# Reading a minibinder interface on a Dps family protein

A tryptophan projects from a helix of the target, with lysine, arginine and aspartate close by and oily side chains to either side. The target is a DNA-binding ferritin-like protein of the Dps family, from Actinomycetes, and its partner here is a helical minibinder of 78 residues. Every structure and outcome described below is computed, and none is measured in an experiment.

Target sequence: MAISISDITTKLIGDKKRWRAYKARTASLPTSHRTAVDGIERYLMYTGPSDGDQLMRMLNDLADLFEQSAADATSVRTIVGDDPIAFAEDFKANYGLGSWLSKEQQRLVDAIDEADREQGN

Starting binder sequence: SIPAAEFIVKQPKEKRKPAKSLIKSLEKAKAGIKRKGAKKEDIQDNLDLALMYLLQIDKKPTGEAYEIKREIEELKAQ

Predicted starting complex, target first:
């Protein structure tokens, strides 16, 4: 183990600061929008990216959406629709995992694009 | 005992960082619960972080990880 206690503490301080900033945003939403964000947030934590930076980026984008919705006086149902699972899955799909699988998918795309160029296309 | 150290070393090497972070954040939350004057918001923040780190290790925890998940959720409900 090359990780020092000071490295863990520094990481926790930074992670806590980002988390607090995000929670302050959702806490400031109207009650209906905050309730929706809390539910979607939990779903995304259990089903979304494992990478902490990608998770926080996704959650902040969720807050952006609902803050804009509240500013526009758009209802939660208008944003989410009748299938909140489909909404959350579509939302989550915009955050590719920085995983090995995502990298292998991109390598395949790149390989096919190169093969196509080699045929003059 | 040393249940925290045992849990950490049982994890694959790539998951030992989040395992250490999980244990540290959970310990901070528990210490806050026992300390008079500790802010409830700080306790909840540490529990939220503990859950985030746990889910970096395993989205569907079993065994010891499940017991840790259950403990975090119970403490968050207080």
């Amino acid at each position: 183990m090359a990780i020092s206690i000071s490295d863990i503490t520094t990481k926790l301080i930074g992670d806590k600061k980002r988390w607090r900033a995000y929670k302050a945003r959702t806490a400031s939403l109207p009650t209906s929008h905050r309730t929706a964000v809390d539910g979607i947030e939990r779903y995304l934590m259990y089903t979304g990216p494992s990478d902490g930076d990608q998770l926080m980026r996704m959650l902040n984008d969720l807050a952006d959406l609902f803050e804009q919705s509240a500013a526009d006086a758009t209802s939660v149902r208008t944003i989410v629709g009748d299938d909140p699972i489909a909404f959350a899955e579509d939302f989550k799909a915009n955050y590719g995992l920085g995983s090995w699988l995502s990298k292998e998918q991109q390598r395949l795309v790149d390989a096919i694009d190169e093969a196509d160029r080699e045929q003059g296309n | 005992s040393i249940p925290a150290a045992e849990f950490i070393v049982k994890q694959p090497k790539e998951k030992r960082k989040p395992a250490k972070s999980l244990i540290k954040s959970l310990e901070k939350a528990k210490a806050g619960i026992k300390r008079k004057g500790a802010k409830k918001e700080d306790i909840q923040d540490n529990l939220d972080l503990a859950l985030m780190y746990l889910l970096q290790i395993d989205k569907k925890p079993t065994g010891e990880a499940y017991e840790i998940k259950r403990e975090i959720e119970e403490l968050k409900a207080q």

Each design adds mutations to the incumbent, the best binder so far, and is compared with it. Mutations are always in the binder.

## 1. What does Leu49Ile do to the starting binder?

Leu49, in the binder's third helix, rests against target Asp15, Lys16 and Trp19. With isoleucine there, the design scores below the start and is set aside. Ile49 still meets Lys16 and Trp19, but the contact with Asp15 passes to binder Met52. Branching nearer the backbone may fit these surroundings less well.

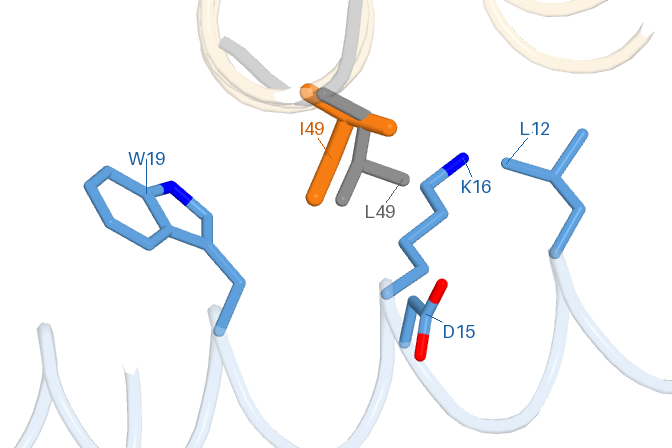
Leu49Ile, with the old side chain in gray, the new one in orange, and target Leu12, Asp15, Lys16 and Trp19 in blue. The close-ups each come from a single predicted structure, whose polar contacts are dashed; the text counts only contacts that most of the models share.

## 2. How does Lys69Ile fare?

Lys69, in the binder's fourth helix, lies against target Tyr46. The mutation is predicted to be harmless but brings no gain, so the incumbent stays. Isoleucine only grazes the tyrosine, which suggests that the lysine's contact is worth little overall.

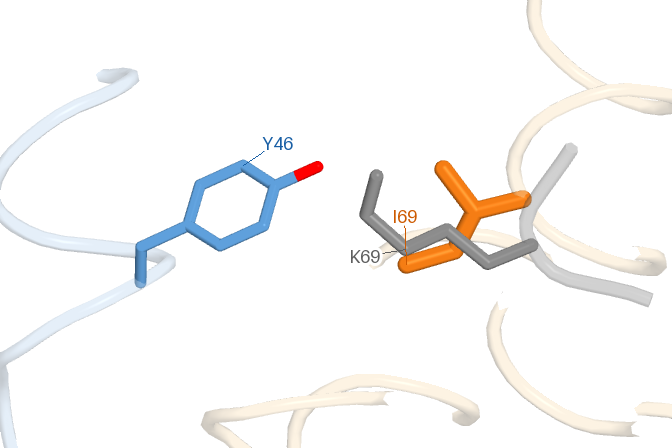
Lys69Ile beside target Tyr46.

## 3. What happens with Leu49Glu?

This mutation puts a negative charge where the binder's leucine meets target Asp15, Lys16 and Trp19. The design comes out far behind in the prediction and is dropped. It has no reliable placement on the target, so its contacts cannot be read. Burying a carboxylate near Asp15 probably costs more than Lys16 can repay.

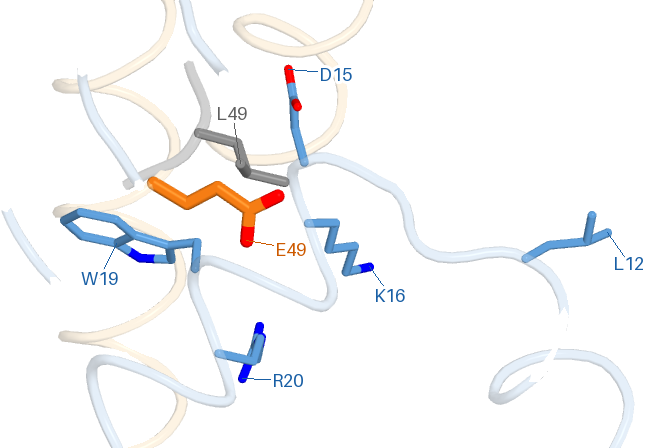
Leu49Glu among target Leu12, Asp15, Lys16, Trp19 and Arg20.

## 4. What comes of reversing a charge with Lys69Glu?

The binder lysine that leans on target Tyr46 becomes an acid. This design scores above the incumbent and takes its place. Glu69 both touches Tyr46 and hydrogen-bonds to it, while binder Glu73 gives up its own bond to that residue. Position 69 may be the better place from which to offer the tyrosine hydroxyl an acceptor.

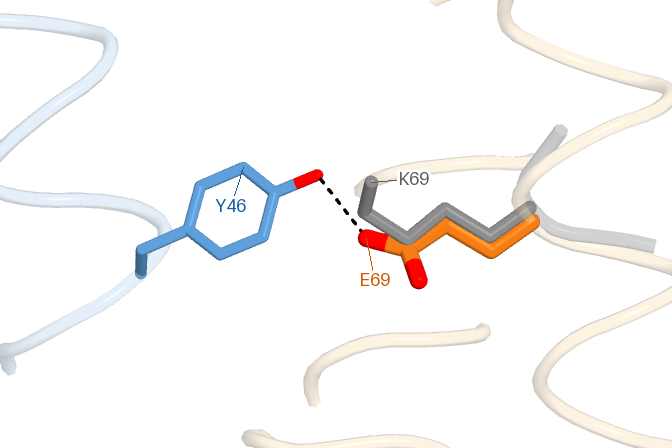
Lys69Glu beside target Tyr46.

## 5. How does Gln56Val compare?

Gln56, in the binder's third helix, only brushes target Ser50 and Gly52. Valine is predicted to be very harmful, and glutamine stays. Val56 settles against Ser50 as binder Lys59 loses that contact, and binder Met52 reaches target Met45. Disturbing Lys59 or removing a polar amide could matter, but these small shifts do not explain so large a drop.

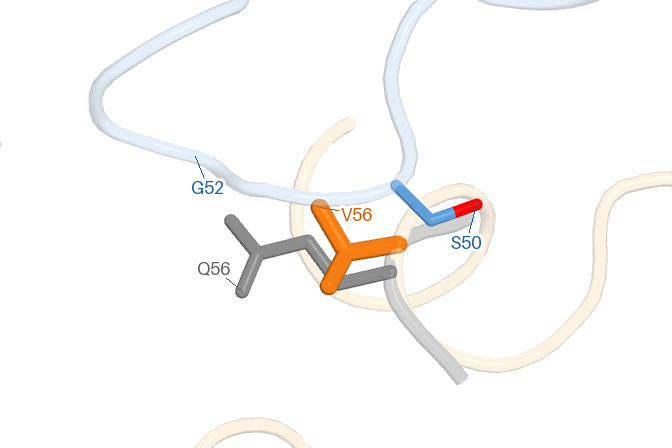
Gln56Val near target Ser50 and Gly52.

## 6. What is the effect of Ser21Ala?

Ser21, in the binder's second helix, makes glancing contact with target Ile8 and Lys11. Alanine comes out ahead in the prediction and is carried forward with Glu69. Ala21 and binder Tyr53 now both lie against Lys11, and binder Asp45 touches target Trp19. A methyl group probably suits the hydrocarbon stem of Lys11 better than a hydroxyl does.

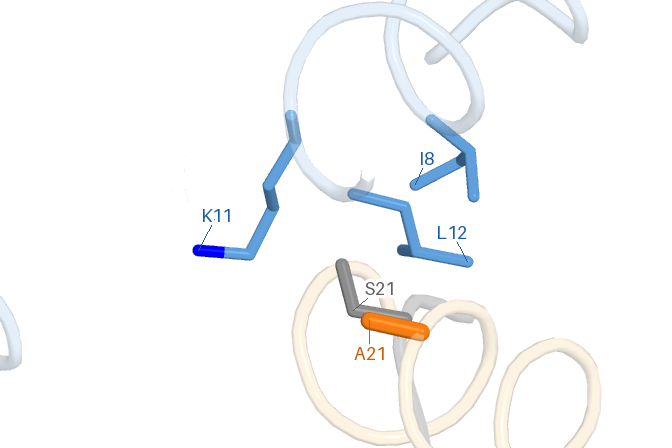
Ser21Ala facing target Ile8, Lys11 and Leu12.

## 7. What do Tyr53Lys and Gln56Leu do together?

In the binder's third helix, Tyr53 covers target Lys11, Leu12 and Asp15 and hydrogen-bonds to the aspartate, while Gln56 skims target Ser50 and Gly52. The pair scores far below the incumbent and is not kept.

Leu56 meets target Ser50, Gly52 and Leu55, and binder Met52 gains target Trp19 and Met45. However, Lys53 scarcely reaches Leu12, and the binder's second helix loses contacts with target Ile8 and Lys11. Losing the aromatic ring is a plausible cause, though either mutation could be responsible.

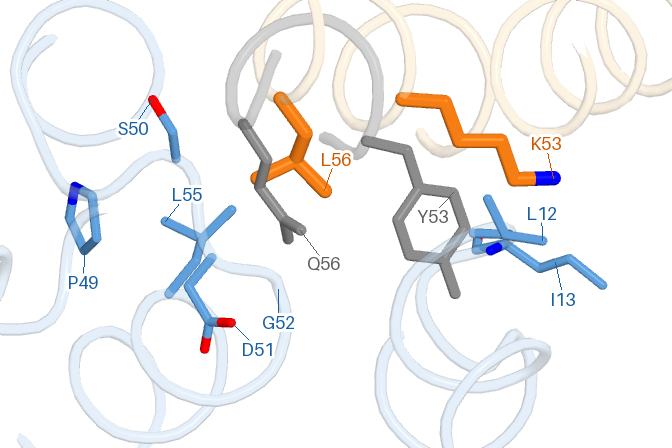
Tyr53Lys and Gln56Leu, with target residues including Leu12, Ser50, Gly52 and Leu55.

## 8. What follows from exchanging acids with Asp48Glu and Glu69Asp?

Binder Asp48 touches and hydrogen-bonds to target Trp19, and binder Glu69 hydrogen-bonds to target Tyr46. Together the mutations are predicted to be very harmful, so both are dropped.

Glu48 keeps the tryptophan contacts, while Asp69 leaves Tyr46 for a salt bridge with target Arg42. Elsewhere, binder Asp42, Asp45 and Lys59 lose their respective links to target Lys16, Trp19 and Tyr46. Side-chain length appears to matter even at constant charge, although the two effects cannot be separated.

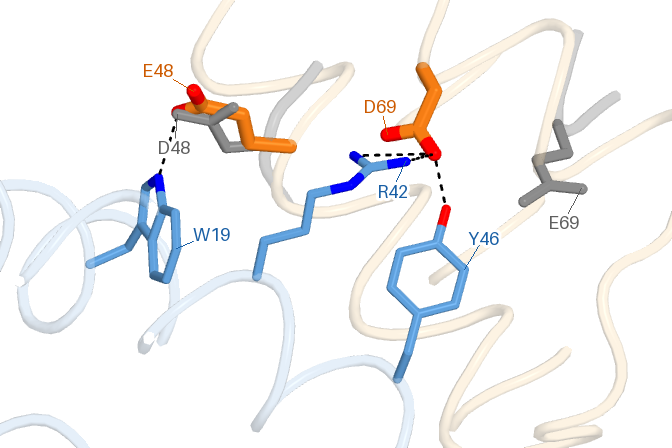
Asp48Glu and Glu69Asp with target Trp19, Arg42 and Tyr46.

## 9. Where does Gln56His rank?

A polar ring replaces the binder glutamine at the fringe of target Ser50 and Gly52. The design comes out far behind in the prediction, leaving the incumbent in place. His56 rests on Ser50 and hydrogen-bonds to its backbone, but binder Lys59 loses touch with target Tyr46. Polarity alone seems insufficient to stand in for glutamine.

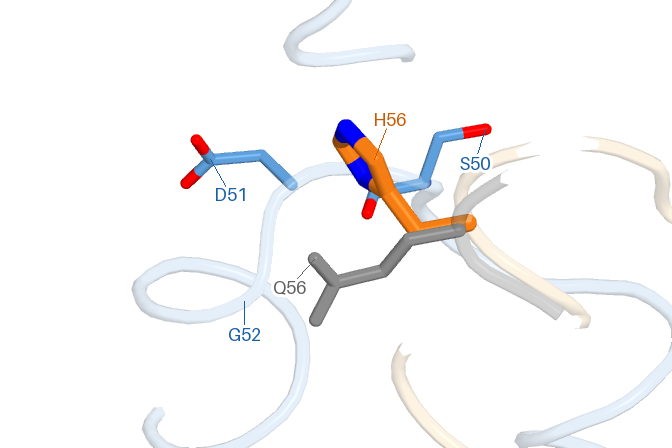
Gln56His near target Ser50, Asp51 and Gly52.

## 10. What does Gln56Phe bring?

Here the same glutamine, in light contact with target Ser50 and Gly52, becomes a large nonpolar ring. The result scores far below the incumbent and is discarded. Phe56 spreads over target Ser50, Asp51, Gly52 and Leu55, while binder Ala21 and Tyr53 lose target Lys11 and binder Asp45 loses target Trp19. Closer contact at this end may shift the binder away from its fit elsewhere.

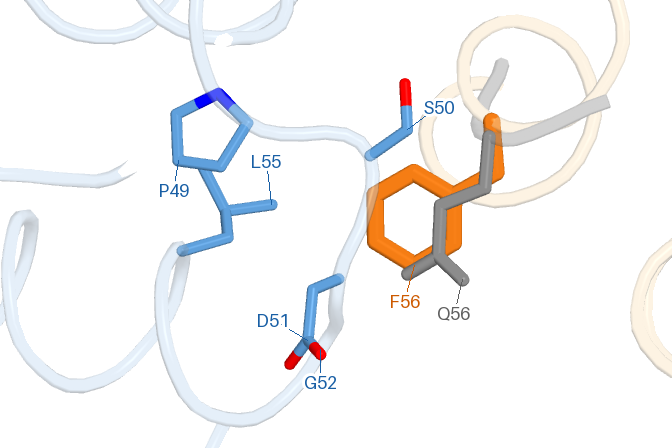
Gln56Phe with target Pro49, Ser50, Asp51, Gly52 and Leu55.

## 11. How does the binder respond to Val9Ala?

Val9 sits in the binder's first helix and has no lasting contact with the target. The design scores level with the incumbent, so valine remains. Alanine also stays clear of the target, which probably explains the tie, although binder Asp45 does lose its contact with target Trp19.

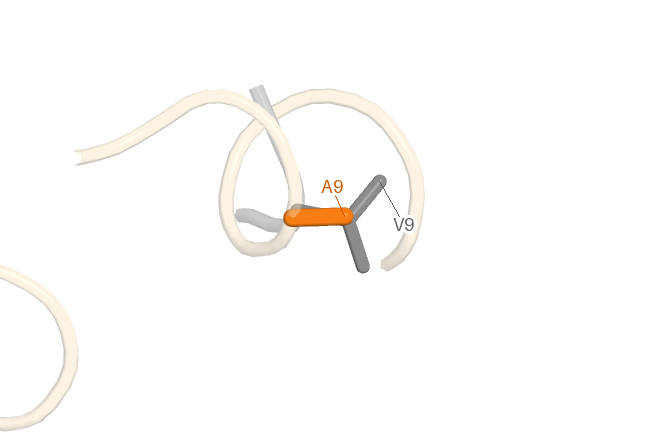
Val9Ala, with no target residue close enough to be drawn.

## 12. What do Ala21Leu and Asp45Val do together?

Binder Ala21 touches target Lys11, while Asp45, in the binder's third helix, lies against target Trp19 and Arg20 and forms a salt bridge with the arginine. The pair comes out ahead in the prediction, and this design becomes the incumbent.

Leu21 spans target Ile8, Lys11 and Leu12, though binder Tyr53 loses Lys11. Val45 nestles among target Lys16, Trp19 and Arg20, and binder Glu41 now touches Arg20 and supplies a salt bridge to it. The gain plausibly comes from covering more nonpolar surface while the arginine stays paired, but neither mutation can be credited alone.

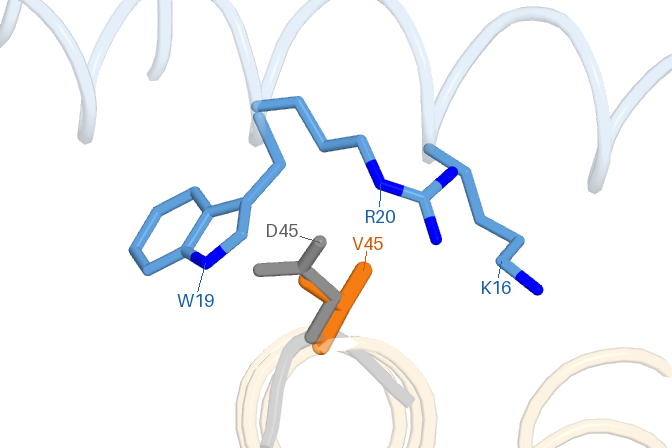
Asp45Val among target Lys16, Trp19 and Arg20.

## 13. What comes of reversing a charge with Asp42Arg?

Asp42, in the binder's third helix, forms salt bridges with target Lys16 and Arg20. Arginine is predicted to be very harmful and is not kept. The modelled complex is too uncertain to yield contacts. The likely reason is that a positive side chain now faces two positive target residues, turning attraction into repulsion.

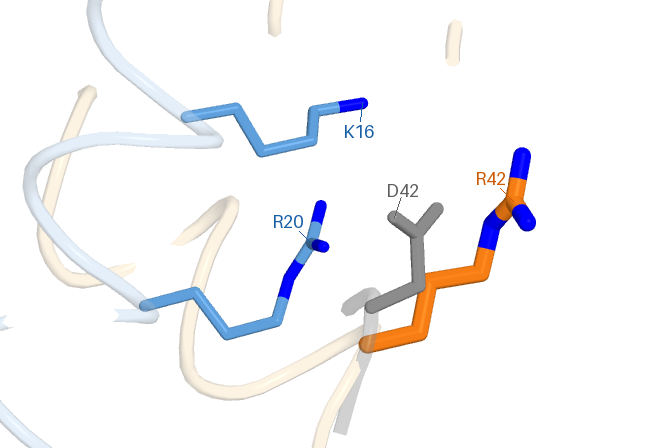
Asp42Arg with target Lys16 and Arg20.

## 14. How does Lys28Ile fare?

Lys28, in the binder's second helix, leans on target Leu12. The design comes out about even in the prediction, and the incumbent stands. The shorter isoleucine hardly reaches Leu12, and binder Asn46 loses its hydrogen bond to target Lys16. Neither contact appears decisive here.

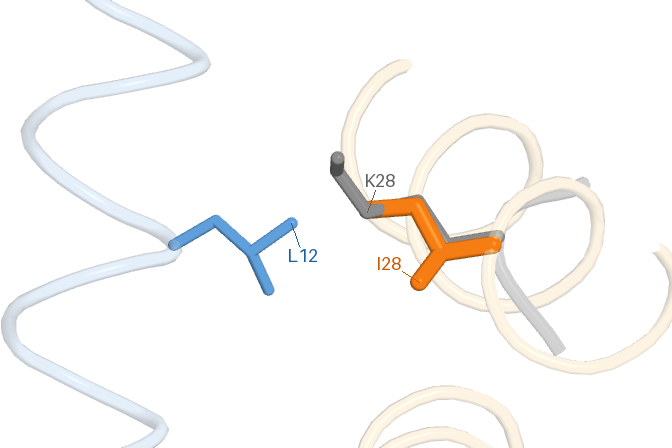
Lys28Ile beside target Leu12.

## 15. What does Val9Ala do in the present incumbent?

Binder Val9, still without a steady target partner, is now shortened with Leu21 and Val45 in place. Again the mutation is predicted to be harmless, and again it is not adopted. Ala9 makes no lasting contact either, consistent with a position outside the interface.

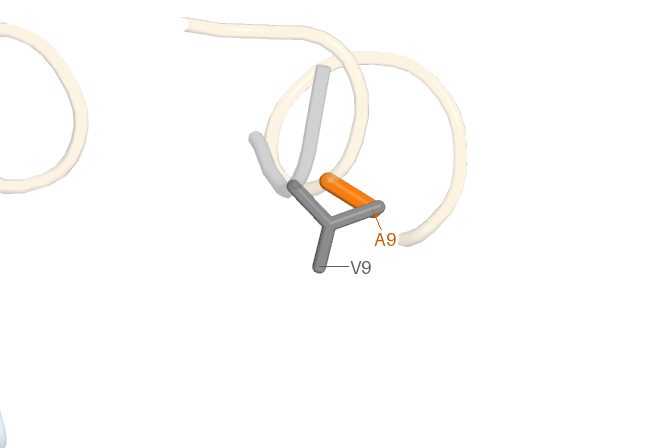
Val9Ala, with no target residue near enough to appear.

## 16. What is the combined effect of Leu21Ser and Lys76Arg?

Binder Leu21 covers target Ile8, Lys11 and Leu12, and Lys76, in the binder's fourth helix, sits near the similarly charged target Arg42. This design scores below the incumbent and is set aside. Ser21 only skims the residues that leucine covers, and Arg76 has no persistent target contact. Lost nonpolar packing would agree with design 6, though a contribution from Lys76Arg cannot be excluded.

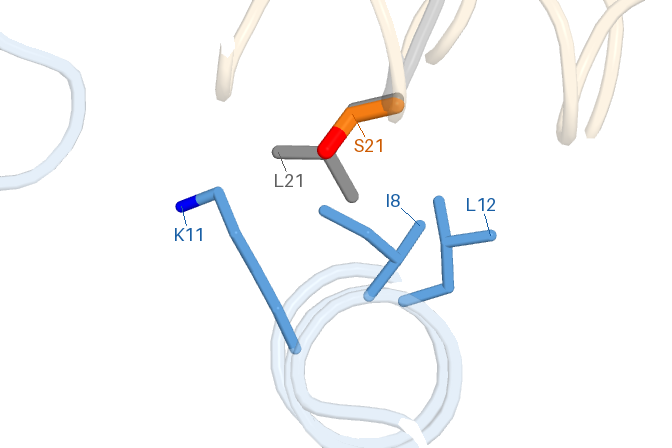
Leu21Ser facing target Ile8, Lys11 and Leu12.

## 17. Where does Glu41Phe rank?

Glu41, in the binder's third helix, lies along target Arg20 and pairs with its charge. Phenylalanine scores about the same, so glutamate stays. The ring touches target Arg20, Lys23 and Ala24. Binder Asp48 gains a salt bridge to Lys23 but nears the target's own Glu41, and binder Asp42 loses its bridge to target Lys16. The gains and losses may simply cancel.

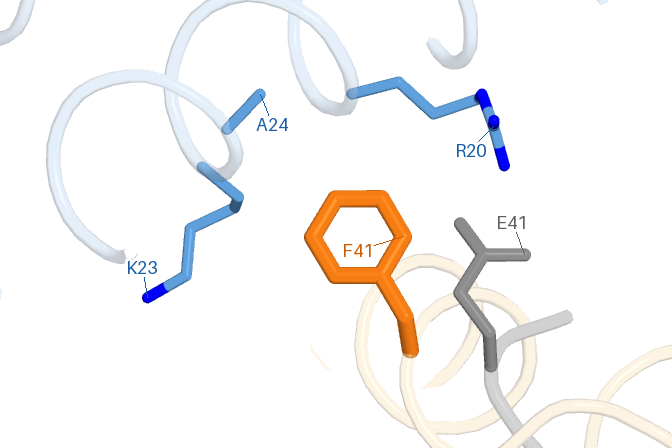
Glu41Phe with target Arg20, Lys23 and Ala24.

## 18. What does Leu49Ile do in the present incumbent?

Binder Leu49 still rests against target Asp15, Lys16 and Trp19. This time isoleucine is predicted to be harmless, though it does not displace leucine. Unlike in design 1, Ile49 keeps all of these partners, and binder Met52 also reaches Asp15. The mutations adopted since then, including Val45 one helical turn away, may help accommodate its shape.

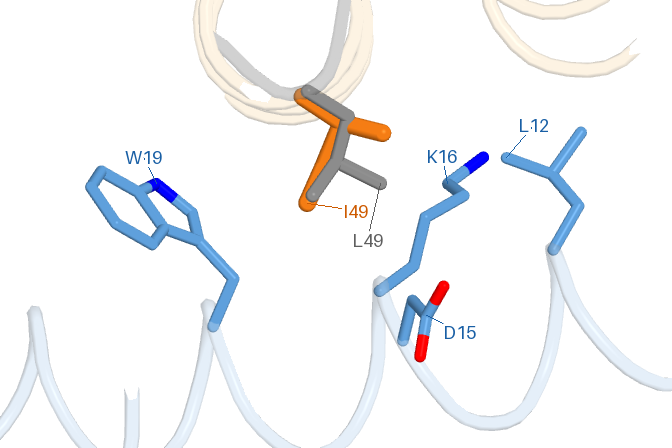
Leu49Ile among target Leu12, Asp15, Lys16 and Trp19.

## 19. What happens with Asn46Asp?

Asn46, in the binder's third helix, hydrogen-bonds to target Lys16. The design comes out level in the prediction, and asparagine is retained. Asp46 forms a salt bridge with Lys16, but binder Asp42 loses its own, and binder Glu41 parts from target Arg20. The extra acid seems to rearrange the charge pairs without a net benefit.

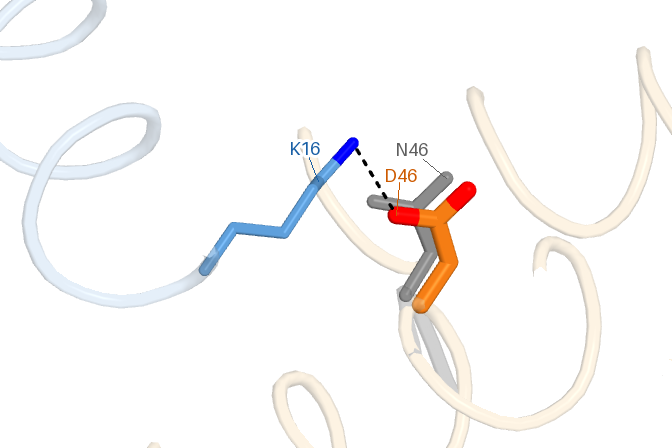
Asn46Asp beside target Lys16.

## Which design ranks highest?

Design 12 is the overall best, differing from the start by Ser21Leu, Asp45Val and Lys69Glu. It scores far above the starting binder, and its interface is predicted with confidence.

Final binder sequence: SIPAAEFIVKQPKEKRKPAKLLIKSLEKAKAGIKRKGAKKEDIQVNLDLALMYLLQIDKKPTGEAYEIEREIEELKAQ

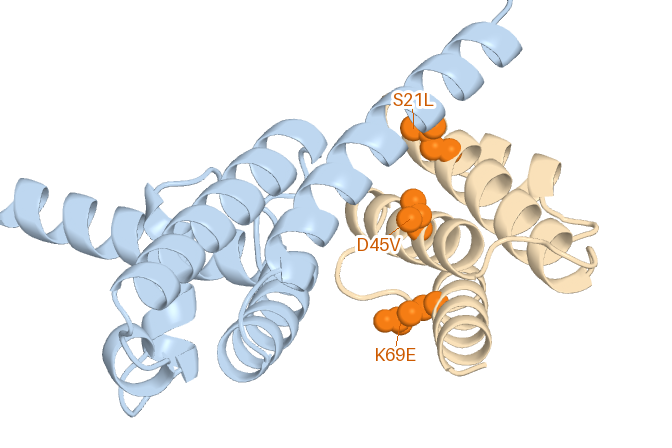
The whole final complex, with the target in pale blue, the binder in pale orange and the side chains that differ from the start as orange spheres.

## What does this target want from a binder?

The predictions favor a nonpolar center on the binder's third helix. Leu49 and Val45 cover target Trp19 and its neighbors, while binder Asp48 hydrogen-bonds to the tryptophan. Isoleucine at binder position 49 is tolerated in only one of the two settings tried. Toward target Ile8, Lys11 and Leu12, the predictions prefer a nonpolar residue at binder position 21, and the best design keeps Tyr53 against target Leu12 and Asp15.

Around this center, the predictions favor well-placed acids: binder Asp42 facing target Lys16 and Arg20, and binder Glu69 reaching target Tyr46. They also favor glutamine at binder position 56. Every design that replaces it falls far behind despite closer local contact, for reasons that remain unclear. Binder positions 9, 28, 41 and 46 accept the mutations tried without improving.

The changes to avoid, on these predictions, are an acid at binder position 49, a positive charge at 42, serine at 21, and nonpolar or ring-shaped side chains at 56. Replacing Tyr53 or altering the length of the acids at 48 and 69 also looks risky, although that evidence comes only from paired mutations.